The target is 4-carboxymuconolactone decarboxylase from Betaproteobacteria.

Target sequence: MTILNLPRTARGRRRRDWGKSSSAKRRREDAGRVASVPNRNPLRPLHSEQESSMSEADREQGKARRTQVMGDAFVERAMSDLDGFSRPLQDWLNEHAWGSTWRRGGIDLKTRSLCTCAMLAALGRGHELKGHIRGALNNGASLIEIREVLLHSALYAGAPAAVEAFRHAREVIDALALDAPDDGA

Starting minibinder sequence: MSIDQIFVLLYDYVIDSGEYDPETFDQAAAYLREKAKNEDIKTEEEAKAFVEEAFEEFKALRAAQ

Backbone model:
């Protein structure tokens, strides 16, 4: 069923003897007749324009979501002074990270930020973790919630990763002049 | 809005102005914390305006000393 339904058949158009007309030959004949039938290649301009338009829209919407989560100043700094080496990464992040799962509504932004903090702690990505702790705060997460998420990560990622994560969290607390939680825990 | 969210905005404002210094920022944060007690800040737009006004006021008071 799985292989059957992977449209070989919906590409099952493939069974339709399209190969008999030889795609390569049709292309050559189309190329040879390009001057006579300009309107017969709707795929070329429409396909290219739609792909560009979709990618650009995803990138713009992703940047807007990134701004909502991380803040105007963060995004401005991330997008500043880009050159040919760095711009593709930032465009990719806006389009494919911030324009994909960050735009889904199945969990709210606070929850998604807390999940992101746990994953970055487990991966040992301290610089990114500090940014996302600020993003979590911006989305209304408390320092208590952030503490509990990072502490819980120690169970699955190991104590050394959690110790590093707490060091990075302390750096954010100090840089932002936040009060440490006083909940008796 | 929580005071922690306001402090994220304060940090961003001060960094963008090029004026971040840990001791100055701690003093500014203390000033804003007291000023915020008398405010009912509900939106991000209100918080940004509060931060800008309060930090510029803090700087003016410091300069007068």
């Amino acid at each position: 069923m799985t292989i059957l339904n992977l449209p070989r058949t919906a590409r099952g158009r493939r069974r339709r003897d399209w190969g008999k007309s030889s795609s390569a030959k049709r292309r050559r004949e189309d190329a040879g007749r390009v001057a006579s039938v300009p309107n017969r290649n709707p795929l070329r301009p429409l396909h290219s324009e739609q792909e560009s338009s979709m990618s650009e829209a995803d990138r713009e919407q992703g940047k807007a979501r990134r701004t909502q989560v991380m803040g105007d100043a963060f995004v401005e700094r991330a997008m500043s002074d880009l050159d040919g080496f760095s711009r593709p990464l930032q465009d990719w992040l806006n389009e494919h990270a911030w324009g994909s799962t960050w735009r889904r509504g199945g969990i709210d932004l606070k929850t998604r930020s807390l999940c992101t903090c746990a994953m970055l702690a487990a991966l040992g990505r301290g610089h990114e973790l500090k940014g996302h702790i600020r993003g979590a705060l911006n989305n209304g997460a408390s320092l208590i919630e952030i503490r509990e998420v990072l502490l819980h990560s120690a169970l699955y990622a190991g104590a050394p990763a959690a110790v590093e994560a707490f060091r990075h969290a302390r750096e954010v607390i100090d840089a932002l002049a936040l009060d440490a939680p006083d909940d008796g825990a | 809005m929580s005071i922690d969210q306001i402090f994220v905005l304060l940090y961003d404002y001060v960094i963008d102005s090029g004026e971040y210094d840990p001791e100055t920022f701690d003093q500014a944060a203390a000033y804003l914390r007291e000023k915020a007690k008398n405010e009912d800040i509900k939106t991000e737009e209100e918080a940004k305006a509060f931060v800008e006004e309060a930090f510029e006021e803090f700087k003016a008071l410091r300069a007068a000393q």

Every structure and outcome described here comes from computation, with designs judged by their predicted interfaces and not by measured affinity.

## Round 1: I15E

The swap I15E, in the binder's first helix, is predicted to weaken binding. I15 rests against the target's R77. Glutamate could in principle pair with that arginine, but the variant cannot be placed reliably on the target, which suggests that the compact nonpolar contact is worth more. The starting design remains the incumbent.

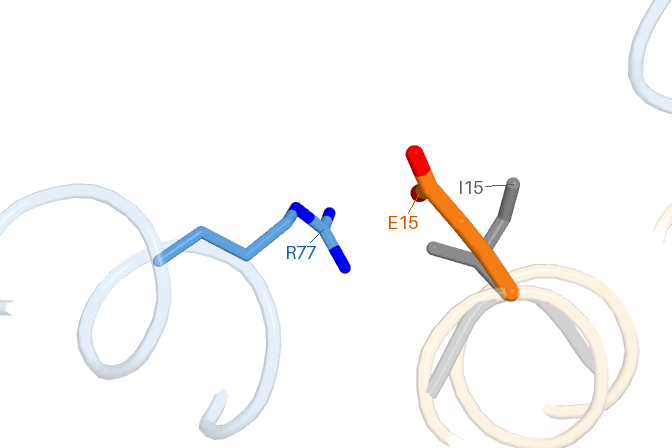
I15E beside the target's R77, with the old side chain in gray, the new one in orange and the target in blue. Each close-up shows one of several predicted models, with close polar atoms joined by dashes; some don't hold up in repeat predictions, and the text doesn't count them.

## Round 2: D12A

D12A makes a far poorer predicted binder and is dropped. On the first helix, D12 touches the target's A73 and forms a salt bridge with its R77. Alanine's methyl group offers neither charge nor hydrogen bonds, a likely reason why no convincing complex emerges.

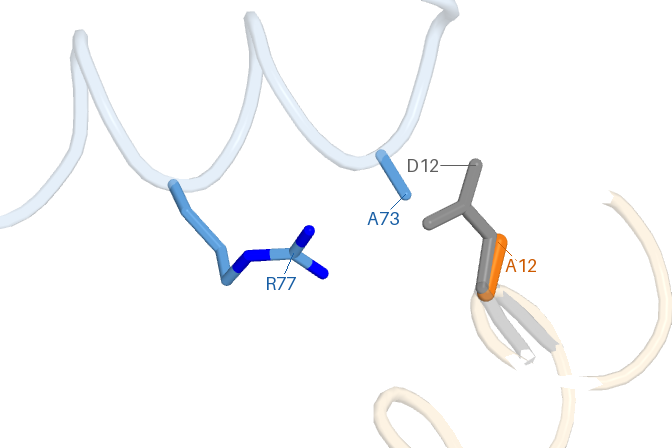
D12A with the target's A73 and R77.

## Round 3: F7L and Y11V

With F7L and Y11V together, the modelled interaction gets much weaker. The two rings sit a turn apart on the first helix, F7 against the target's A177 and L178, and Y11 against its A175 and L176. Shrinking both may leave this nonpolar stretch poorly covered, but the variant's position is uncertain and neither swap can be blamed alone. The pair is set aside.

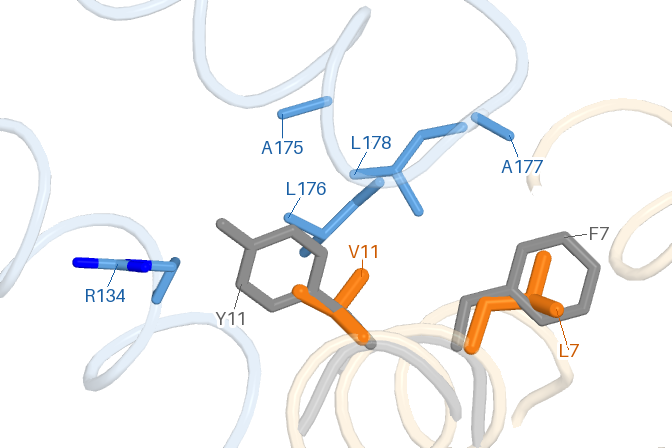
F7L and Y11V with the target's R134 and A175 to L178.

## Round 4: I15Y

I15Y is inferior by the score, so isoleucine stays. The swap replaces the branched aliphatic group lying against the target's R77 with a large ring, and leaves no dependable binding mode to inspect. Since glutamate also loses here, a modest nonpolar side chain seems the better fit.

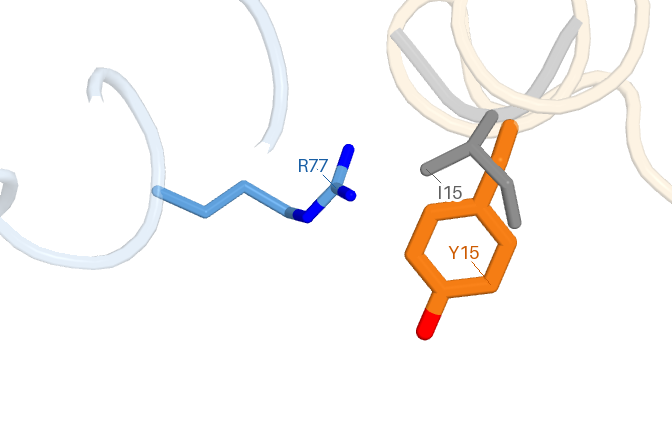
I15Y next to the target's R77.

## Round 5: F7Y and D16P

Combining F7Y with D16P is predicted to weaken binding greatly. Tyrosine adds a hydroxyl to the ring that meets the target's A177 and L178. Proline removes D16's salt bridge to the target's R77 and, lacking an amide hydrogen, may distort the first helix. The prediction settles on no clear arrangement, and the two effects cannot be separated. Neither swap is kept.

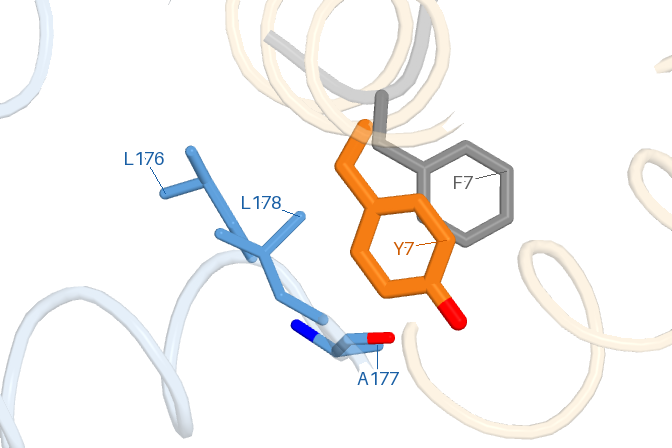
F7Y with the target's L176, A177 and L178.

## Round 6: Q5R

Q5R yields a much poorer predicted binder. Early in the first helix, Q5 hydrogen-bonds to the backbone of the target's N138 and lies against its G140. So close an approach to the main chain may not accommodate a long, charged arginine, although there is no trustworthy model of the variant complex to confirm it. The starting design is still the incumbent.

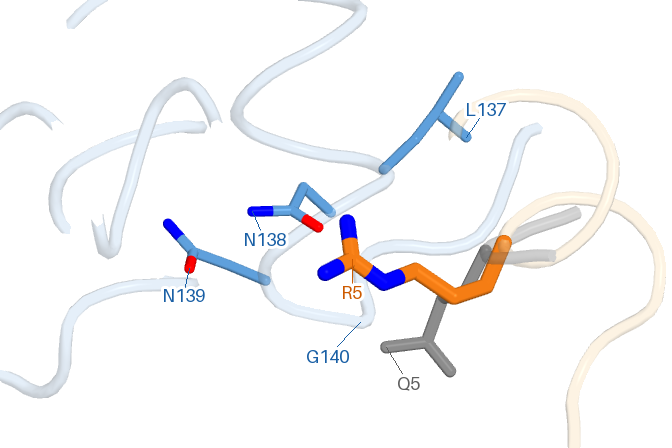
Q5R alongside target residues L137 to G140.

## Round 7: D16M

D16M is predicted to strengthen binding greatly, and the variant becomes the incumbent. D16 has mixed surroundings, with a salt bridge to the target's R77 but a like charge close by in its E76. Methionine instead lies against the target's A73 and E76. Relief of repulsion and added nonpolar contact plausibly outweigh the lost ion pair. Proline also removes the charge in round 5, but suits a helix far less well and comes with a second swap.

The binder shifts as well. Its V8 now reaches the target's N138, its Y11 meets the target's R134, and its D12 hydrogen-bonds to the backbone of the target's D72. Meanwhile the binder's R33 gives up a hydrogen bond to the backbone of the target's A177. Some of the gain may come from this wider adjustment.

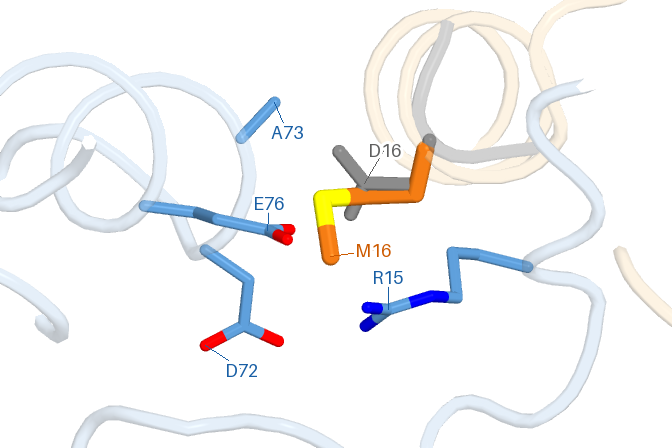
D16M with the target's R15, D72, A73 and E76.

## Round 8: D4L

The modelled interaction gets weaker with D4L, which is not retained. Near the start of the first helix, D4 sits against the target's L178. In the variant the binder moves, and leucine only grazes the target's L137, A141, S142, L143 and L178. Extra hydrophobic surface probably brings little when it fits snugly against nothing.

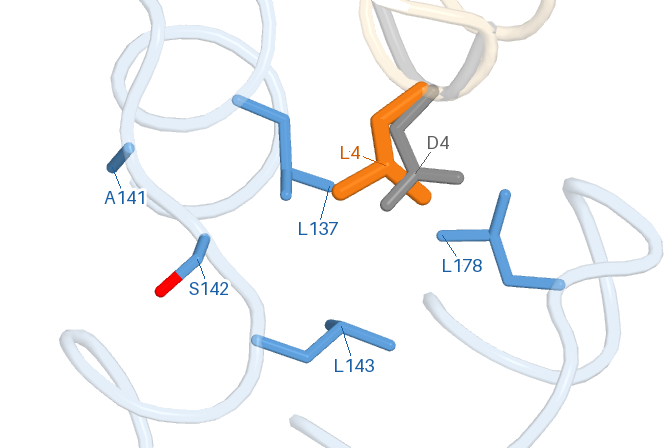
D4L among the target's L137, A141, S142, L143 and L178.

## Round 9: A29F

By the score, A29F is far inferior to the incumbent, which stands. A29, on the second helix, makes only glancing contact with the target's A177. Phenylalanine might seem able to close the gap, yet the variant finds no well-defined position on the target. The ring may crowd the interface or the binder's own helices.

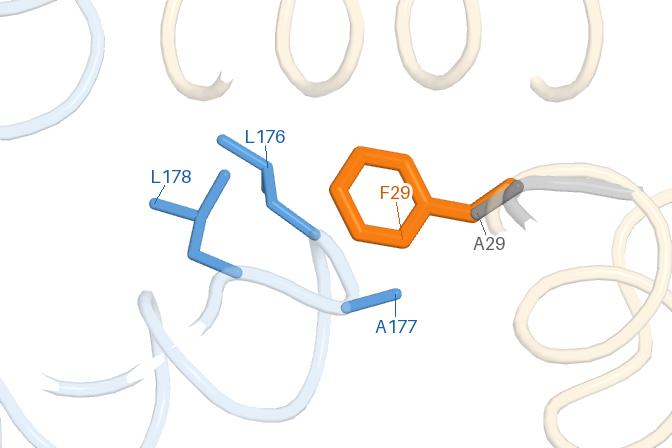
A29F near the target's L176, A177 and L178.

## Round 10: S17E and E44K

S17E and E44K together give a better predicted binder, and both join D16M in the incumbent. In the first helix, S17 just brushes the target's R16, and E17 has no lasting target partner. In the third helix, E44 holds no consistent contact at this stage, whereas K44 hydrogen-bonds to the target's N138 and to the backbone of its Q68. Lysine's long reach and ability to donate hydrogen bonds offer a plausible explanation, but neither swap is tested alone, so the credit belongs to the pair.

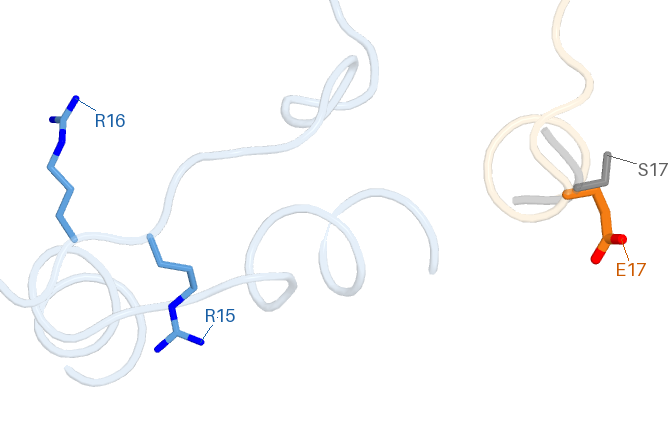
S17E with the target's R15 and R16.

## Round 11: D26V

D26V leaves predicted binding about the same. From the second helix, D26 skims the target's D174 and A177, while valine skims only A177. The position appears too peripheral for the choice between an acid and a small hydrophobe to matter. The incumbent keeps D26.

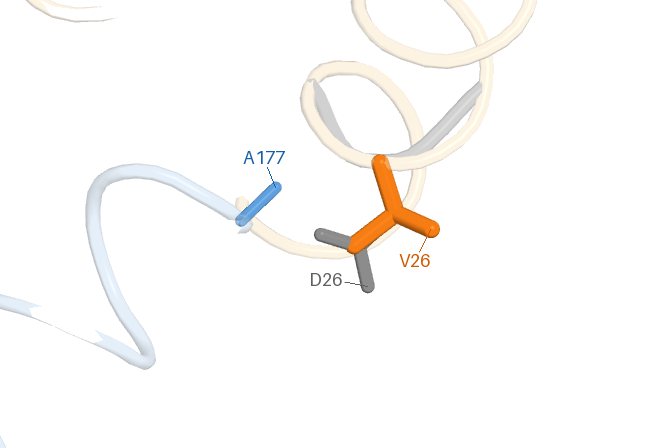
D26V beside the target's A177.

## Round 12: K44H

K44H is roughly level with the incumbent by the score. Lysine links the target's Q68 backbone and N138. With the binder somewhat repositioned, histidine hydrogen-bonds to both the side chain and the backbone of N138. One set of polar contacts seems to substitute for the other, and K44 stays.

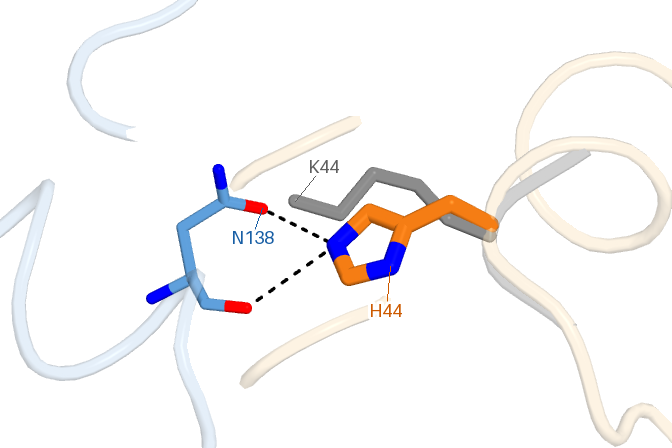
K44H with the target's N138.

## Round 13: F7W

F7W is predicted to weaken binding sharply and is discarded. F7 contacts both A177 and L178 in the target's loop, while tryptophan keeps only L178. That small difference hardly explains so large a drop by itself, and the bulky indole may simply fit poorly against the loop.

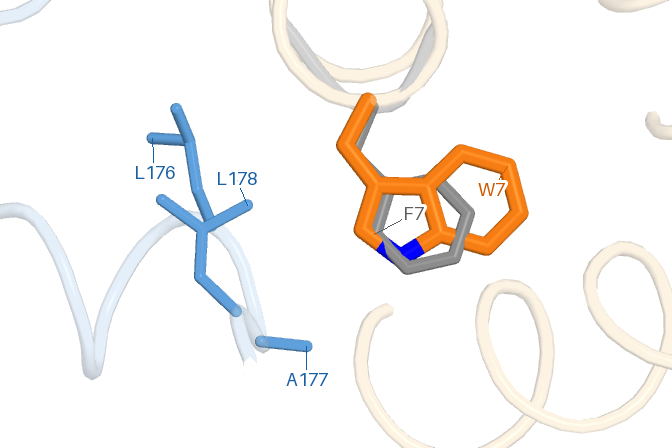
F7W with the target's L176, A177 and L178.

## Round 14: D12K

With D12K the modelled interaction becomes far weaker. In the incumbent, D12 nestles against the target's G71, D72 and A73 and hydrogen-bonds to the backbone of the last two, despite the like charge on D72. These residues begin a target helix, where exposed amide groups typically welcome a carboxylate. Lysine cannot accept such bonds, and its complex is too uncertain to interpret. Taken with D12A, this suggests a need for a short hydrogen-bond acceptor, and D12 is retained.

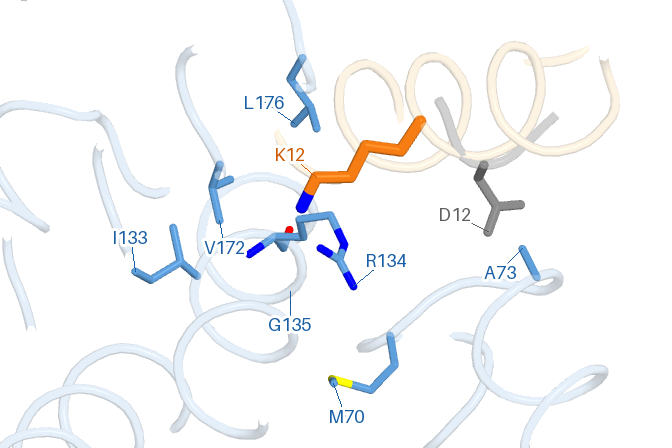
D12K with target residues including M70, A73, R134 and L176.

## Round 15: Y20W

Y20W produces a far poorer predicted binder. From the loop after the first helix, Y20 touches the target's A175 and hydrogen-bonds to its backbone. Tryptophan maintains no contact with the target, the binder shifts, and its V8 loses touch with the target's L176. The tyrosine and its hydroxyl probably help hold the binder in register, and Y20 stays.

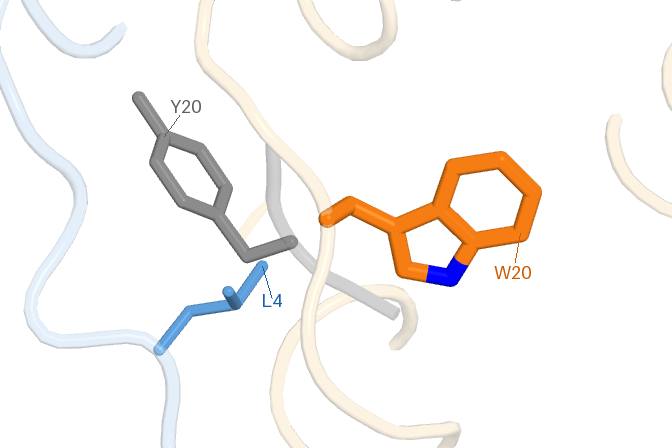
Y20W with the target's L4.

## Round 16: V8L

V8L is inferior by the score and is not carried forward. On the first helix, V8 fits among the target's L137, N138 and L176. Leucine keeps these partners and adds the target's R134, but the binder moves. Its Q5 gains a hydrogen bond to the backbone of the target's L137 while leaving G140, and its D12 loses both contact with the target's G71 and the backbone bond to D72. The larger side chain appears to gain contact at its neighbors' expense.

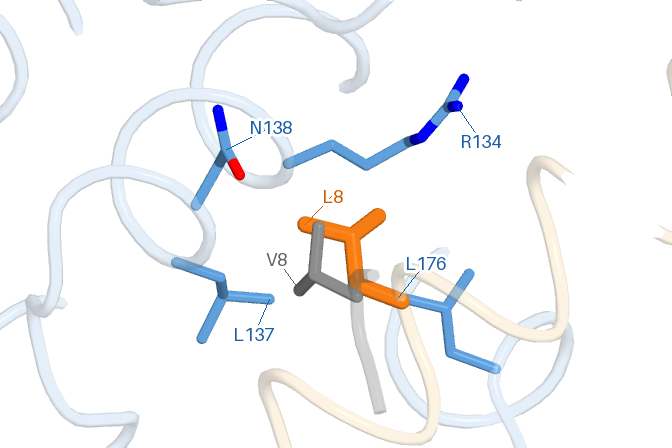
V8L among the target's R134, L137, N138 and L176.

## Round 17: Q5H

Predicted binding weakens with Q5H, leaving the incumbent unchanged. Q5 at this point rests on the target's G140. In a shifted complex, histidine instead lies against the target's N138 and hydrogen-bonds to its side chain and backbone. These added bonds do not explain the decline, but glutamine outranks both histidine and arginine here.

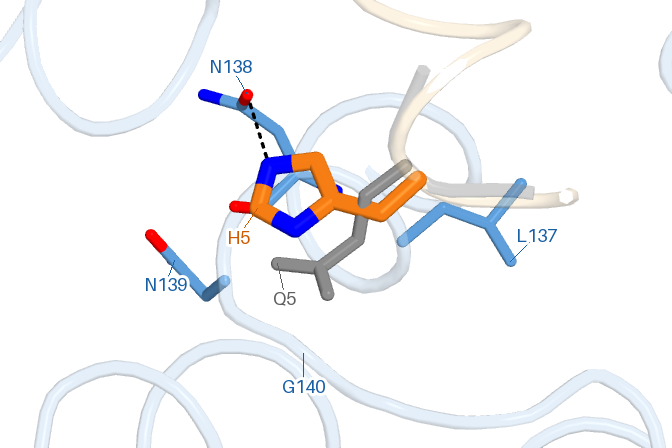
Q5H alongside target residues L137 to G140.

## Round 18: F7L

F7L on its own is predicted to strengthen binding and enters the incumbent. Leucine keeps the contact with the target's L178 and gives up the one with A177, while the binder's R33 regains its hydrogen bond to the A177 backbone. Tryptophan also loses A177 yet fares much worse, so size is the likelier distinction: a smaller side chain may let the target's loop settle toward R33. The result also points to Y11V as the liability in round 3, though the surrounding sequence differs.

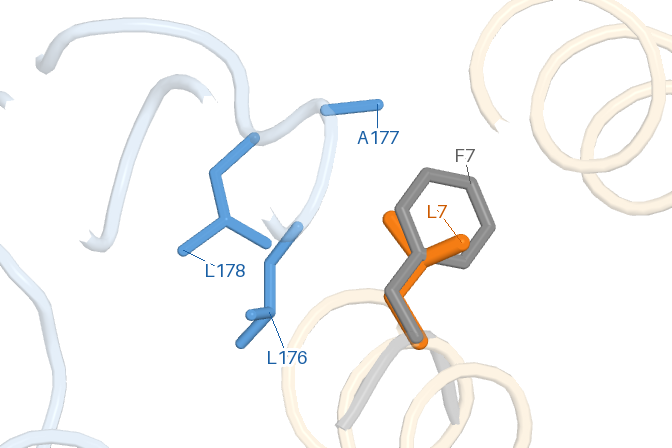
F7L with the target's L176, A177 and L178.

## The resulting design

The best design of the series carries F7L, D16M, S17E and E44K. It is a far better predicted binder than the start, and its interface is modelled with confidence.

Final sequence: MSIDQILVLLYDYVIMEGEYDPETFDQAAAYLREKAKNEDIKTKEEAKAFVEEAFEEFKALRAAQ

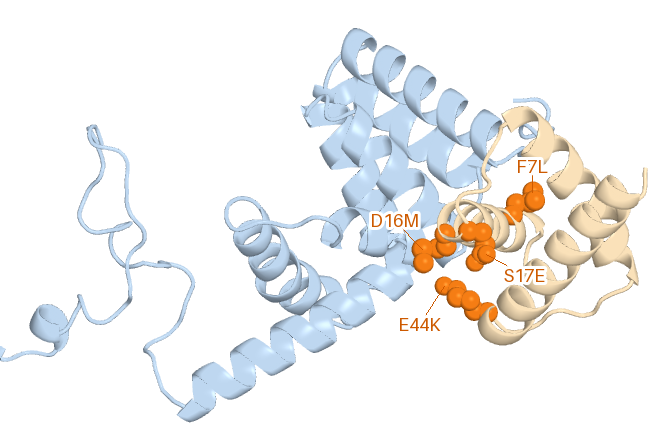
The whole final complex, with the target in pale blue, the binder in pale orange and the side chains that differ from the start as orange spheres.

## What the target wants from a binder

The predictions favor a first helix that lays moderately sized nonpolar side chains on the target: leucine at binder position 7 against L178, valine at 8 against L137, N138 and L176, isoleucine at 15 against A73, and an uncharged methionine at 16 beside the acidic D72 and E76. The binder's Y11 lies on the target's R134 and L176, and its F25, never varied, covers A175 to A177.

The favored polar contacts largely address the target's backbone. Aspartate at binder position 12 bonds to D72 and A73, tyrosine at 20 to A175, and arginine at 33 to A177, with a further salt bridge to D179. Glutamine is preferred at position 5, next to the target's G140, and either lysine or histidine at 44 can hydrogen-bond to its N138.

The predictions disfavor extra bulk at binder positions 7, 8, 15, 20 and 29, leucine at 4, an acid at 15 or 16, and loss of the carboxylate at 12. Shrinking Y11 and placing proline in the first helix are also suspect, though each is seen only in a paired swap. Overall, they favor side chains that fit while preserving their neighbors' contacts over those that merely touch more of the target.